Side-chain swaps in a minibinder against a Chitinophaga DUF5071 protein

An arginine on a loop of the target, a DUF5071 domain-containing protein from Chitinophaga, stood out at the binding site, with aromatic, aliphatic and acidic binder side chains gathered around it. The binder was a helical minibinder of 72 residues. All structures and outcomes described here were predicted by a model, and none was measured in an experiment.

Target sequence: MKSYIPKAKDDLQAVSILEELPFEEVRMDVTRLLEWVQDLRWHVSRPIGEYLAPHVNEIKDEILQVFSTDDDEWKFSIMAGLIKQAPIKLDEELEVVIKRMRDSPTQREEDADLKWIAEKILN

Starting binder sequence: MTLEEILARFRAIVRALFPDDPPNEQPLPDEVSQSATPEAIASGKFSPEVRAQLARRRASREAYVALVKAAE

The predicted pose of the binder on its target:
């Protein structure tokens, strides 16, 4: 197990190690890191989302994989904790999905506040 | 109110609602997330432990949204 992957939702030692590493050294584990961004209440979720936020366009495919699931709470956490924190313009493919959630949400997406967080990201 | 202050407050709210929140809780795998619709959850598809985690995550979102709206 890599030392920078949390072992628990409050494993801040793993987060401290992660924060010292260049992104290229953790790139292969992004899917595992995104799993720890399932609940913004978890102490590890916000720091991991912020660590990944500058690389949002490099990890586009991993984010889109989450968006393909039915887990709307995970989608919300990634949008609020990672995408909203991104300091760069979003890749077109991510922007299209987020605009669709803002402009044409399904009822499930609206019930899960995905429209609301999409508005916060885009406006 | 800063985002960190918002997070601290919603952690306190969710802790009060779910005092038995397990400390060793693990993220749900992609296989579970692929089918975690409200209908599947309501139908009893998932174990009580998985349903409880999903309920806590929903409460986290609701608390976060409520706190951000109140701060605006």
């Amino acid at each position: 197990m890599k030392s920078y992957i949390p072992k628990a939702k409050d494993d801040l030692q793993a987060v401290s190690i992660l924060e010292e590493l260049p992104f290229e050294e953790v790139r292969m584990d992004v899917t595992r890191l995104l799993e720890w961004v399932q609940d913004l209440r978890w102490h590890v979720s916000r720091p991991i989302g912020e660590y990944l936020a500058p690389h949002v366009n490099e990890i586009k495919d991993e984010i889109l994989q989450v968006f393909s699931t039915d887990d709307d709470e995970w989608k919300f956490s990634i949008m609020a904790g990672l995408i909203k924190q991104a300091p760069i313009k979003l890749d077109e493919e991510l922007e299209v999905v987020i605009k669709r959630m803002r402009d044409s949400p399904t009822q499930r997406e609206e019930d899960a506040d995905l429209k609301w967080i999409a508005e916060k990201i885009l406006n | 109110m800063t985002l960190e202050e918002i997070l601290a407050r919603f952690r306190a709210i969710v802790r009060a609602l779910f005092p038995d929140d397990p400390p060793n809780e693990q993220p749900l795998p992609d296989e579970v997330s692929q089918s975690a619709t409200p209908e599947a959850i309501a139908s009893g598809k998932f174990s009580p432990e998985v349903r409880a985690q999903l309920a806590r995550r929903r409460a986290s979102r609701e608390a976060y949204v409520a706190l951000v709206k109140a701060a605006e």

That arginine, target R41, met the binder's first helix, the loop after it and the fourth helix. The fourth helix also ran past the target's acidic D71, E73 and D113 and its aromatic F76 and W116. Each variant was built on the running best, initially the starting design, and compared with it.

With L3E, near the start of the binder's first helix, computed binding went up. Leucine had rested against target R46, and glutamate kept that contact while adding a salt bridge, a plausible source of the gain. Contacts also shifted around target R41, which lost binder R11 but picked up binder F18 and E25. L3E was carried forward.

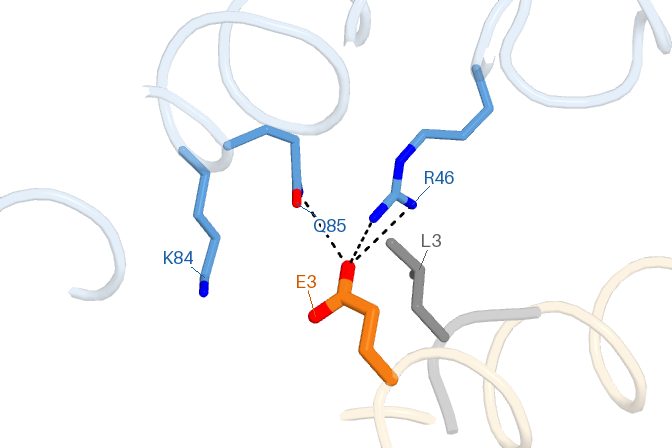
The L3E swap, with the old side chain in gray, the new one in orange, and target R46, K84 and Q85 in blue. In every panel, a dashed line is a polar contact in that particular model; some don't hold up in repeat predictions, and the text doesn't count them.

V65R, in the fourth helix, came out behind in the prediction. Valine had touched target F76, D113 and W116. Arginine formed a salt bridge with D113 and stayed against W116, but let go of F76. Compact nonpolar packing against that ring was probably worth more than the added charge pair, and valine stayed.

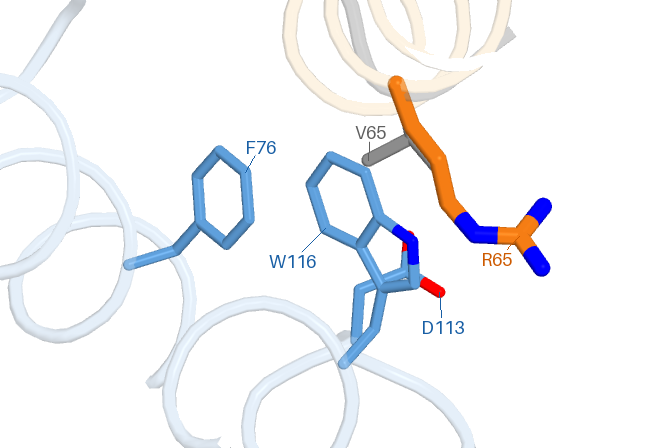
V65R beside target F76, D113 and W116.

The second-helix swap S35N left computed binding about level and was not kept. Serine and asparagine each only grazed target D70, so exchanging one small polar side chain for another had little to act on.

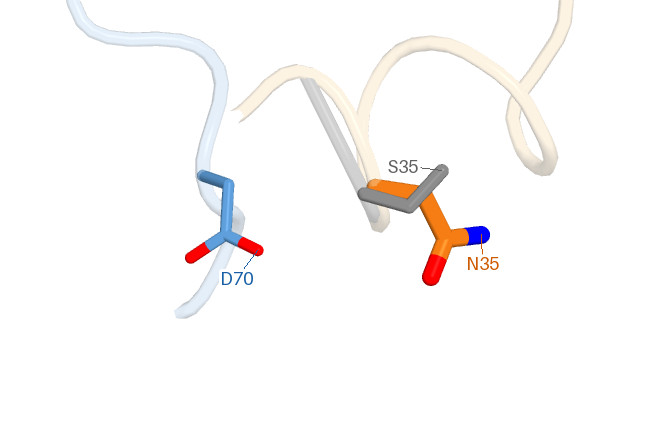
S35N with target D70.

Combining E3L in the first helix with S33D in the second gave a predicted loss. Restoring leucine removed the salt bridge to target R46. Binder S33 had hydrogen-bonded to target D71, with backbone bonds to D70 and D71 as well. Aspartate gained a hydrogen bond to target Q38, but lost the D70 backbone bond and put a negative charge beside D71. Both swaps could have contributed, and neither was retained.

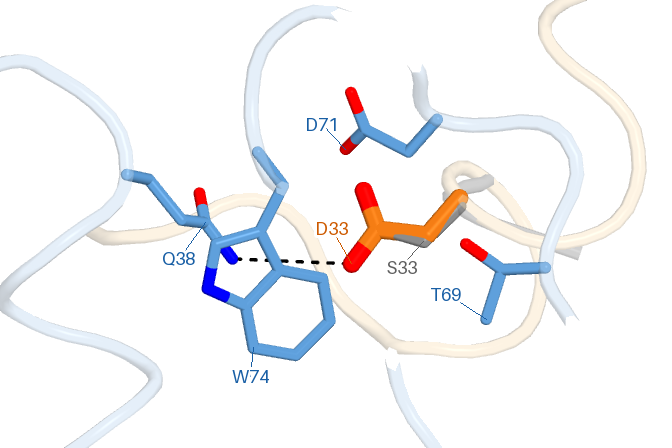
S33D among target Q38, T69, D71 and W74.

F10D and V14E, made together in the first helix, were predicted to diminish binding. Phenylalanine had lain against target L40 and R41, and valine against R41. The new aspartate found no lasting partner and the glutamate scarcely reached R41, while the salt bridges from binder E3 to target R46 and from binder E25 to R41 disappeared. An arginine offers a hydrocarbon stem as well as a charge, and this one seemed to favor nonpolar cover. The pair was dropped.

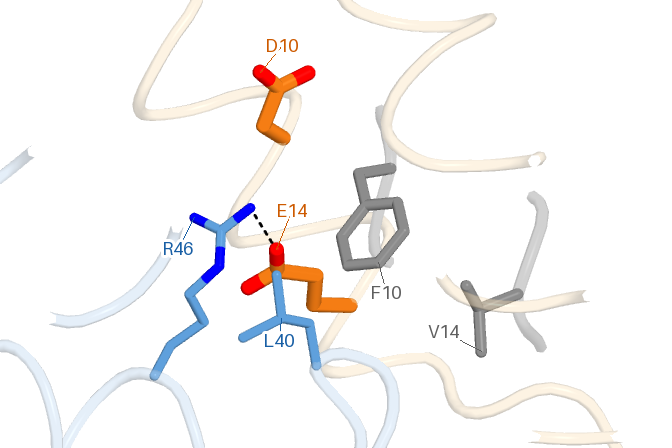
F10D and V14E with target L40 and R46, the old binder laid onto the new pose.

S33V, in the second helix, brought a predicted gain. Valine gave up serine's side-chain hydrogen bond to target D71, but preserved the backbone bonds to D70 and D71 and the packing against D71 and W74. Binder R61 also settled against target D113. A small branched hydrocarbon may have suited the tryptophan surface better than a hydroxyl, with the backbone still supplying polar contacts. The running best now held L3E and S33V.

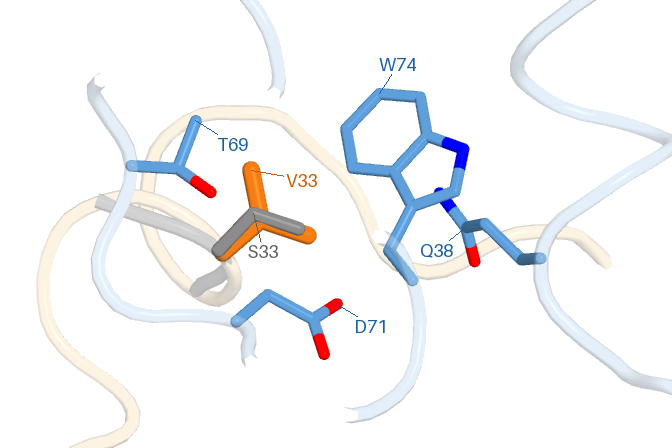
S33V among target Q38, T69, D71 and W74.

A variant with D21E, in the loop after the first helix, and K69R, in the fourth helix, made no appreciable difference to the prediction. Glutamate reproduced aspartate's salt bridges to target K9 and R41, and arginine leaned on target W116 as lysine had. Each swap conserved charge and partners, and neither was adopted.

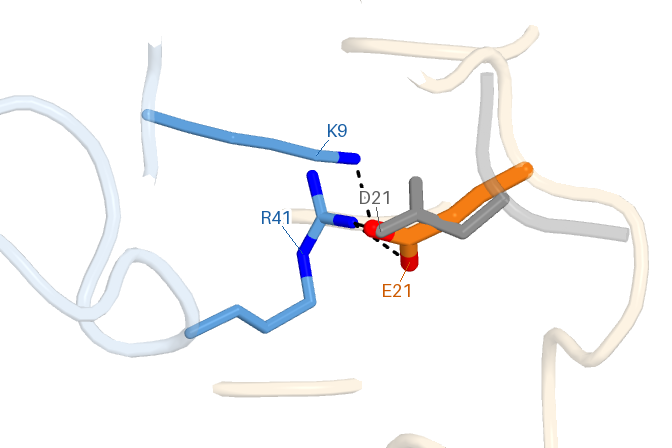
D21E with target K9 and R41.

When E3F was made in the first helix, computed binding went down. The ring lay against target R46 but could not replace glutamate's salt bridge. Neighboring binder E4 paired with R46 instead, apparently without making up the difference. Glutamate, which was retained, had now outranked both leucine and phenylalanine, suggesting that charge mattered more here than hydrophobic bulk.

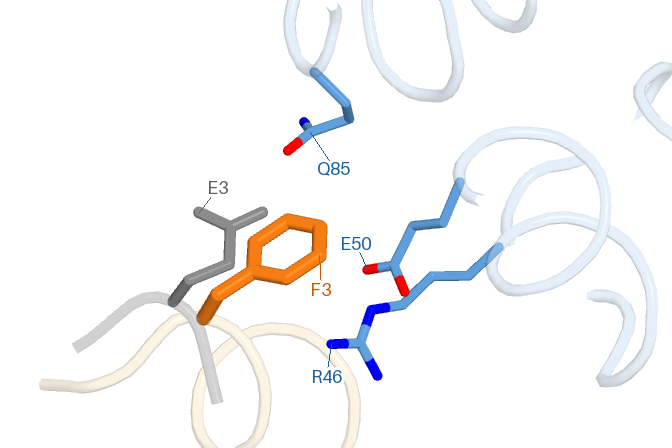
E3F near target R46, E50 and Q85.

T37S, in the loop after the second helix, finished roughly even in the prediction. Threonine had sat against target D70 and R108, whereas serine, a methyl group smaller, only brushed them. That packing appeared to contribute little, and the running best was unchanged.

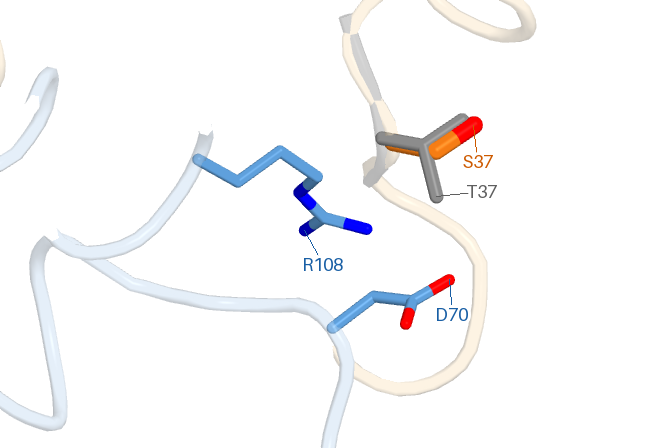
T37S with target D70 and R108.

Computed binding held steady with the loop swap D21Q. Aspartate's salt bridges to target K9 and R41 became hydrogen bonds from the neutral amide. Since aspartate, glutamate and glutamine all fared similarly, a polar partner seemed sufficient for these basic residues, with or without a charge. Aspartate remained in place.

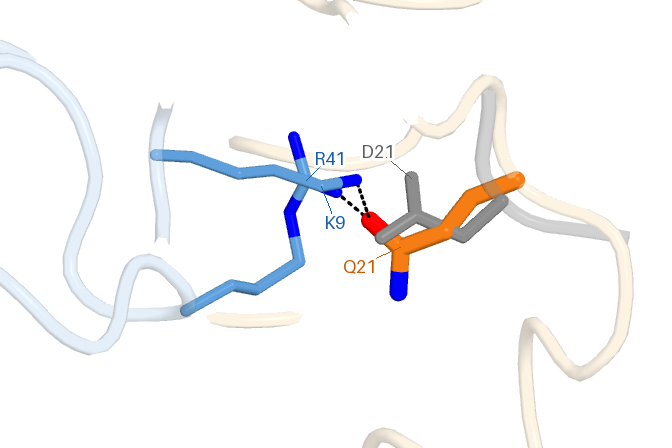
D21Q with target K9 and R41.

Farther along the same loop, L28N produced a predicted loss and was discarded. Both residues hydrogen-bonded to target Q38 through the binder's backbone, so the contacts did not explain the result. Leucine may have helped hold the loop in shape from within the binder.

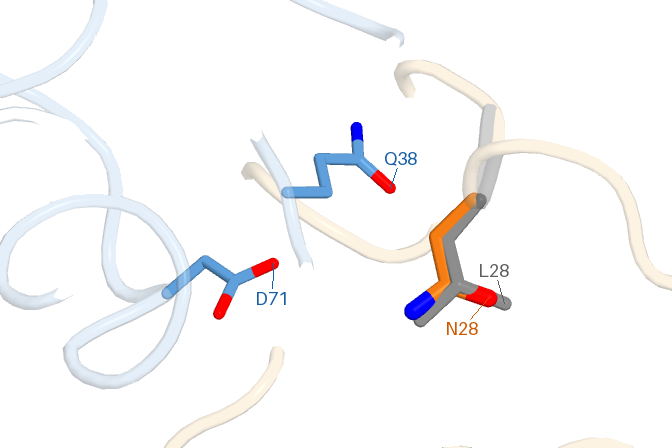
L28N near target Q38 and D71.

R58A and R61K, both in the fourth helix, were about neutral for computed binding. Binder R58 had hardly reached target E73, and alanine sat against it. At position 61, lysine kept the salt bridges to target E73 and D113, the contact with F76 and the hydrogen bond to the A112 backbone, though not the one to D111. Preserving a positive charge between the acids probably made the exchange tolerable. The running best kept both arginines.

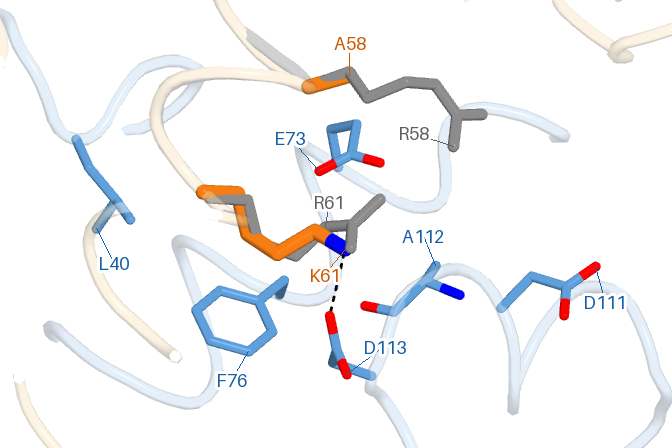
R58A and R61K with target L40, E73, F76, D111, A112 and D113.

The fourth-helix pair R57L and V65Y came out far behind in the prediction. Binder R57 had formed a salt bridge with target D71, hydrogen-bonded to the Q38 backbone and lain against D39 and E73, while binder V65 had touched target F76, D113 and W116. The variant could not be placed reliably on the target, so its new contacts were unknown. Removing a positive charge from acidic surroundings or crowding the aromatic patch with tyrosine could each have hurt. Both swaps were left behind.

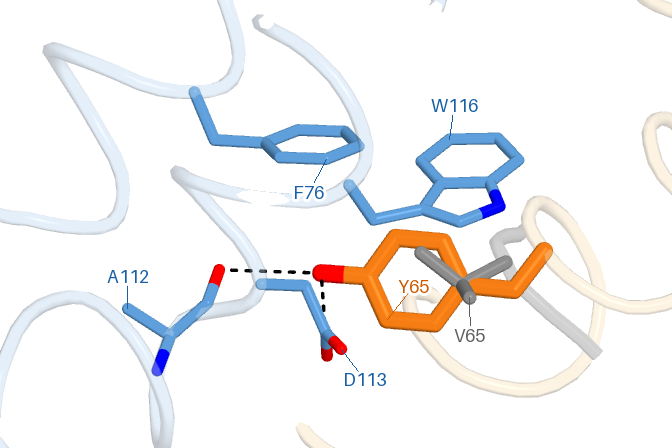
V65Y with target F76, A112, D113 and W116.

R9E, in the first helix, left the prediction essentially where it was. Neither side chain made lasting contact with the target, which probably explained why even a charge reversal passed unnoticed. It was not carried forward.

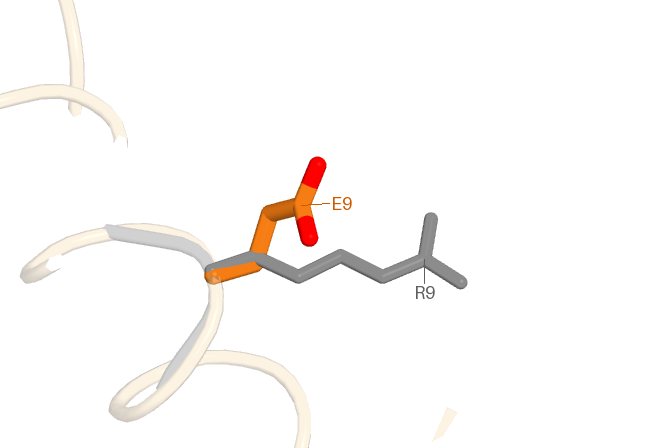
R9E, with no target residue close enough to be drawn.

With R57S alone in the fourth helix, computed binding went down sharply. No dependable arrangement of the complex emerged. Serine is short and neutral, and presumably could not replace arginine's reach toward target D39, D71 and E73. Losing this one binder side chain was therefore enough for a large predicted loss, which made R57L a likely contributor in the earlier pair. Arginine stayed.

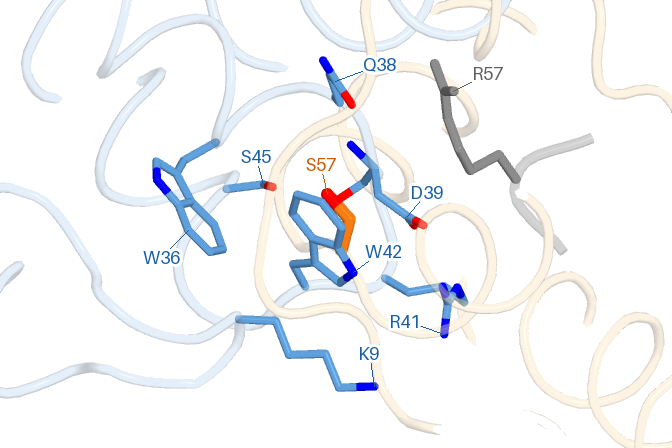
R57S laid onto the earlier design's pose, with target residues including W36, Q38, D39 and R41.

P23Y, in the loop after the first helix, together with R61W, in the fourth, gave a large predicted loss. Proline had only skimmed target K9, whereas binder R61 had bridged target E73 and D113 and bonded to the D111 and A112 backbones. The variant's placement was too uncertain for contacts to be read. A bulky neutral ring between the acids was the more obvious suspect, but removing proline could also have loosened the loop. Neither swap was kept.

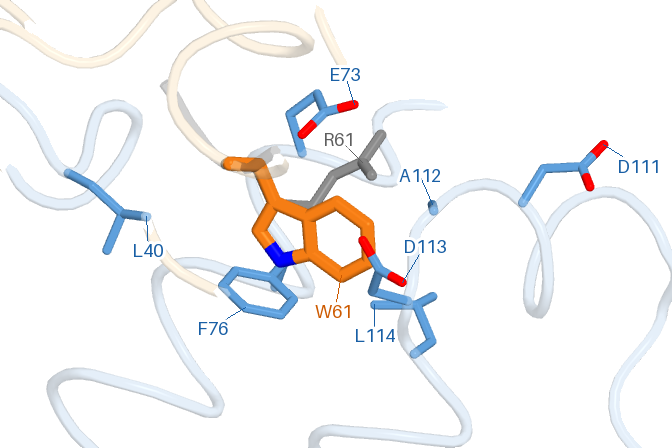
R61W laid onto the earlier design's pose, with target residues including E73, F76, D111, A112 and D113.

The first-helix swap V14D was predicted to diminish binding. Aspartate maintained valine's contact with target R41 and even added a salt bridge. The cost of stripping water from a carboxylate, or aspartate's poor fit in helices, may have outweighed that pairing. As with V65R, a new salt bridge did not guarantee a predicted gain, and valine was retained.

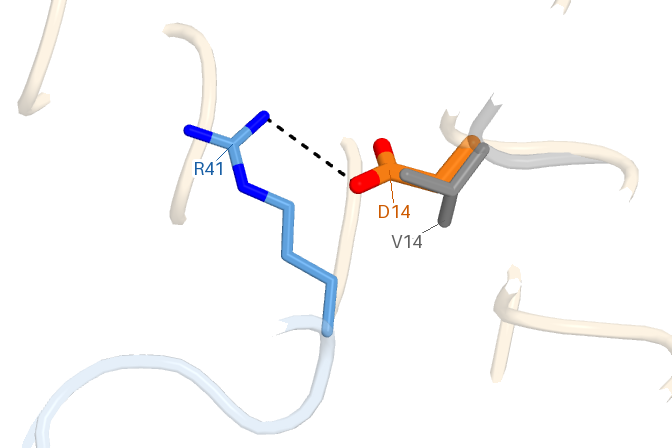
V14D beside target R41.

R57K, in the fourth helix, ran about level with the running best in the prediction. Lysine lost the hydrogen bond to the target Q38 backbone, but lay against Q38, D39 and E73 and kept the salt bridge to D71. Set beside the leucine and serine variants, this suggested that a long, positive side chain was the essential feature. The swap was not adopted.

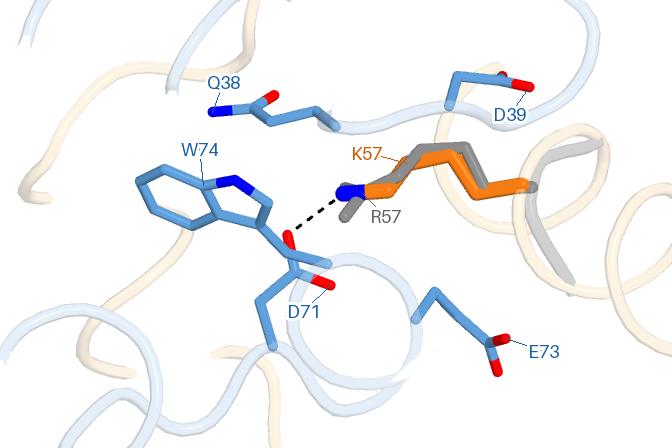
R57K among target Q38, D39, D71, E73 and W74.

S47P, in the loop before the fourth helix, and A55L, within that helix, were together predicted to boost binding. Neither position had a stable target contact before or after, so the interface offered no direct explanation. Proline might have stiffened the loop and leucine might have improved the binder's internal packing, but their effects were not separated. Both were carried forward.

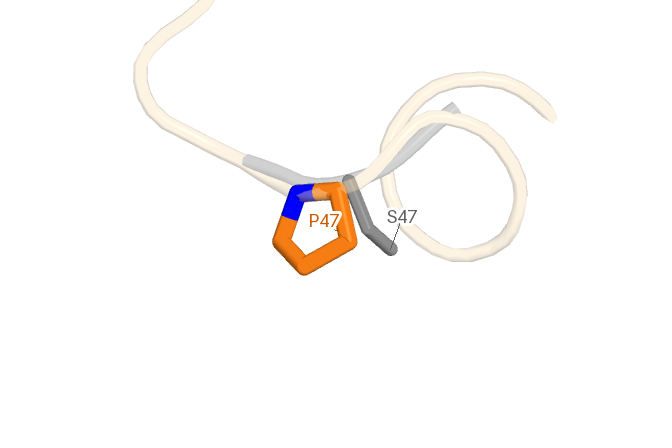
S47P, with no target residue near enough to be drawn.

The overall best design carried L3E, S33V, S47P and A55L. It came out far ahead of the start in the prediction, with a confidently modelled interface.

Final binder sequence: MTEEEILARFRAIVRALFPDDPPNEQPLPDEVVQSATPEAIASGKFPPEVRAQLLRRRASREAYVALVKAAE

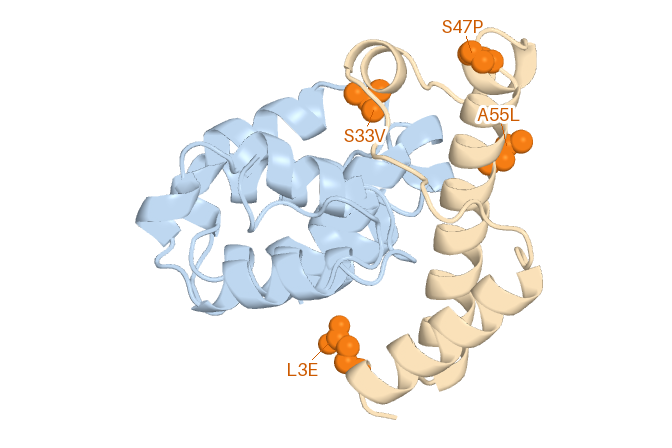
The whole final complex, with the target in pale blue, the binder in pale orange, and side chains that differ from the start as orange spheres.

Above all, the predictions favored long, positive side chains facing the target's acidic patch: binder position 57 against target D71 and, on evidence from paired swaps, position 61 against target E73 and D113. Arginine or lysine served at either. They also favored glutamate at binder position 3 opposite target R46, valine at 33 against target W74, valine at 65 against target F76 and W116, and nonpolar cover for target L40 and R41 from binder F10 and V14. Binder position 21 accepted an acid or an amide. Leucine at 28 and the pairing of P47 with L55 were preferred in the binder for reasons the contacts did not reveal.

The changes to avoid, by the same predictions, were neutral replacements at binder position 57 and probably 61, hydrophobic residues at 3, and probably an acid at 33 beside target D71. Trading nonpolar packing at binder positions 14 or 65 for a charge was also disfavored, even when a salt bridge formed.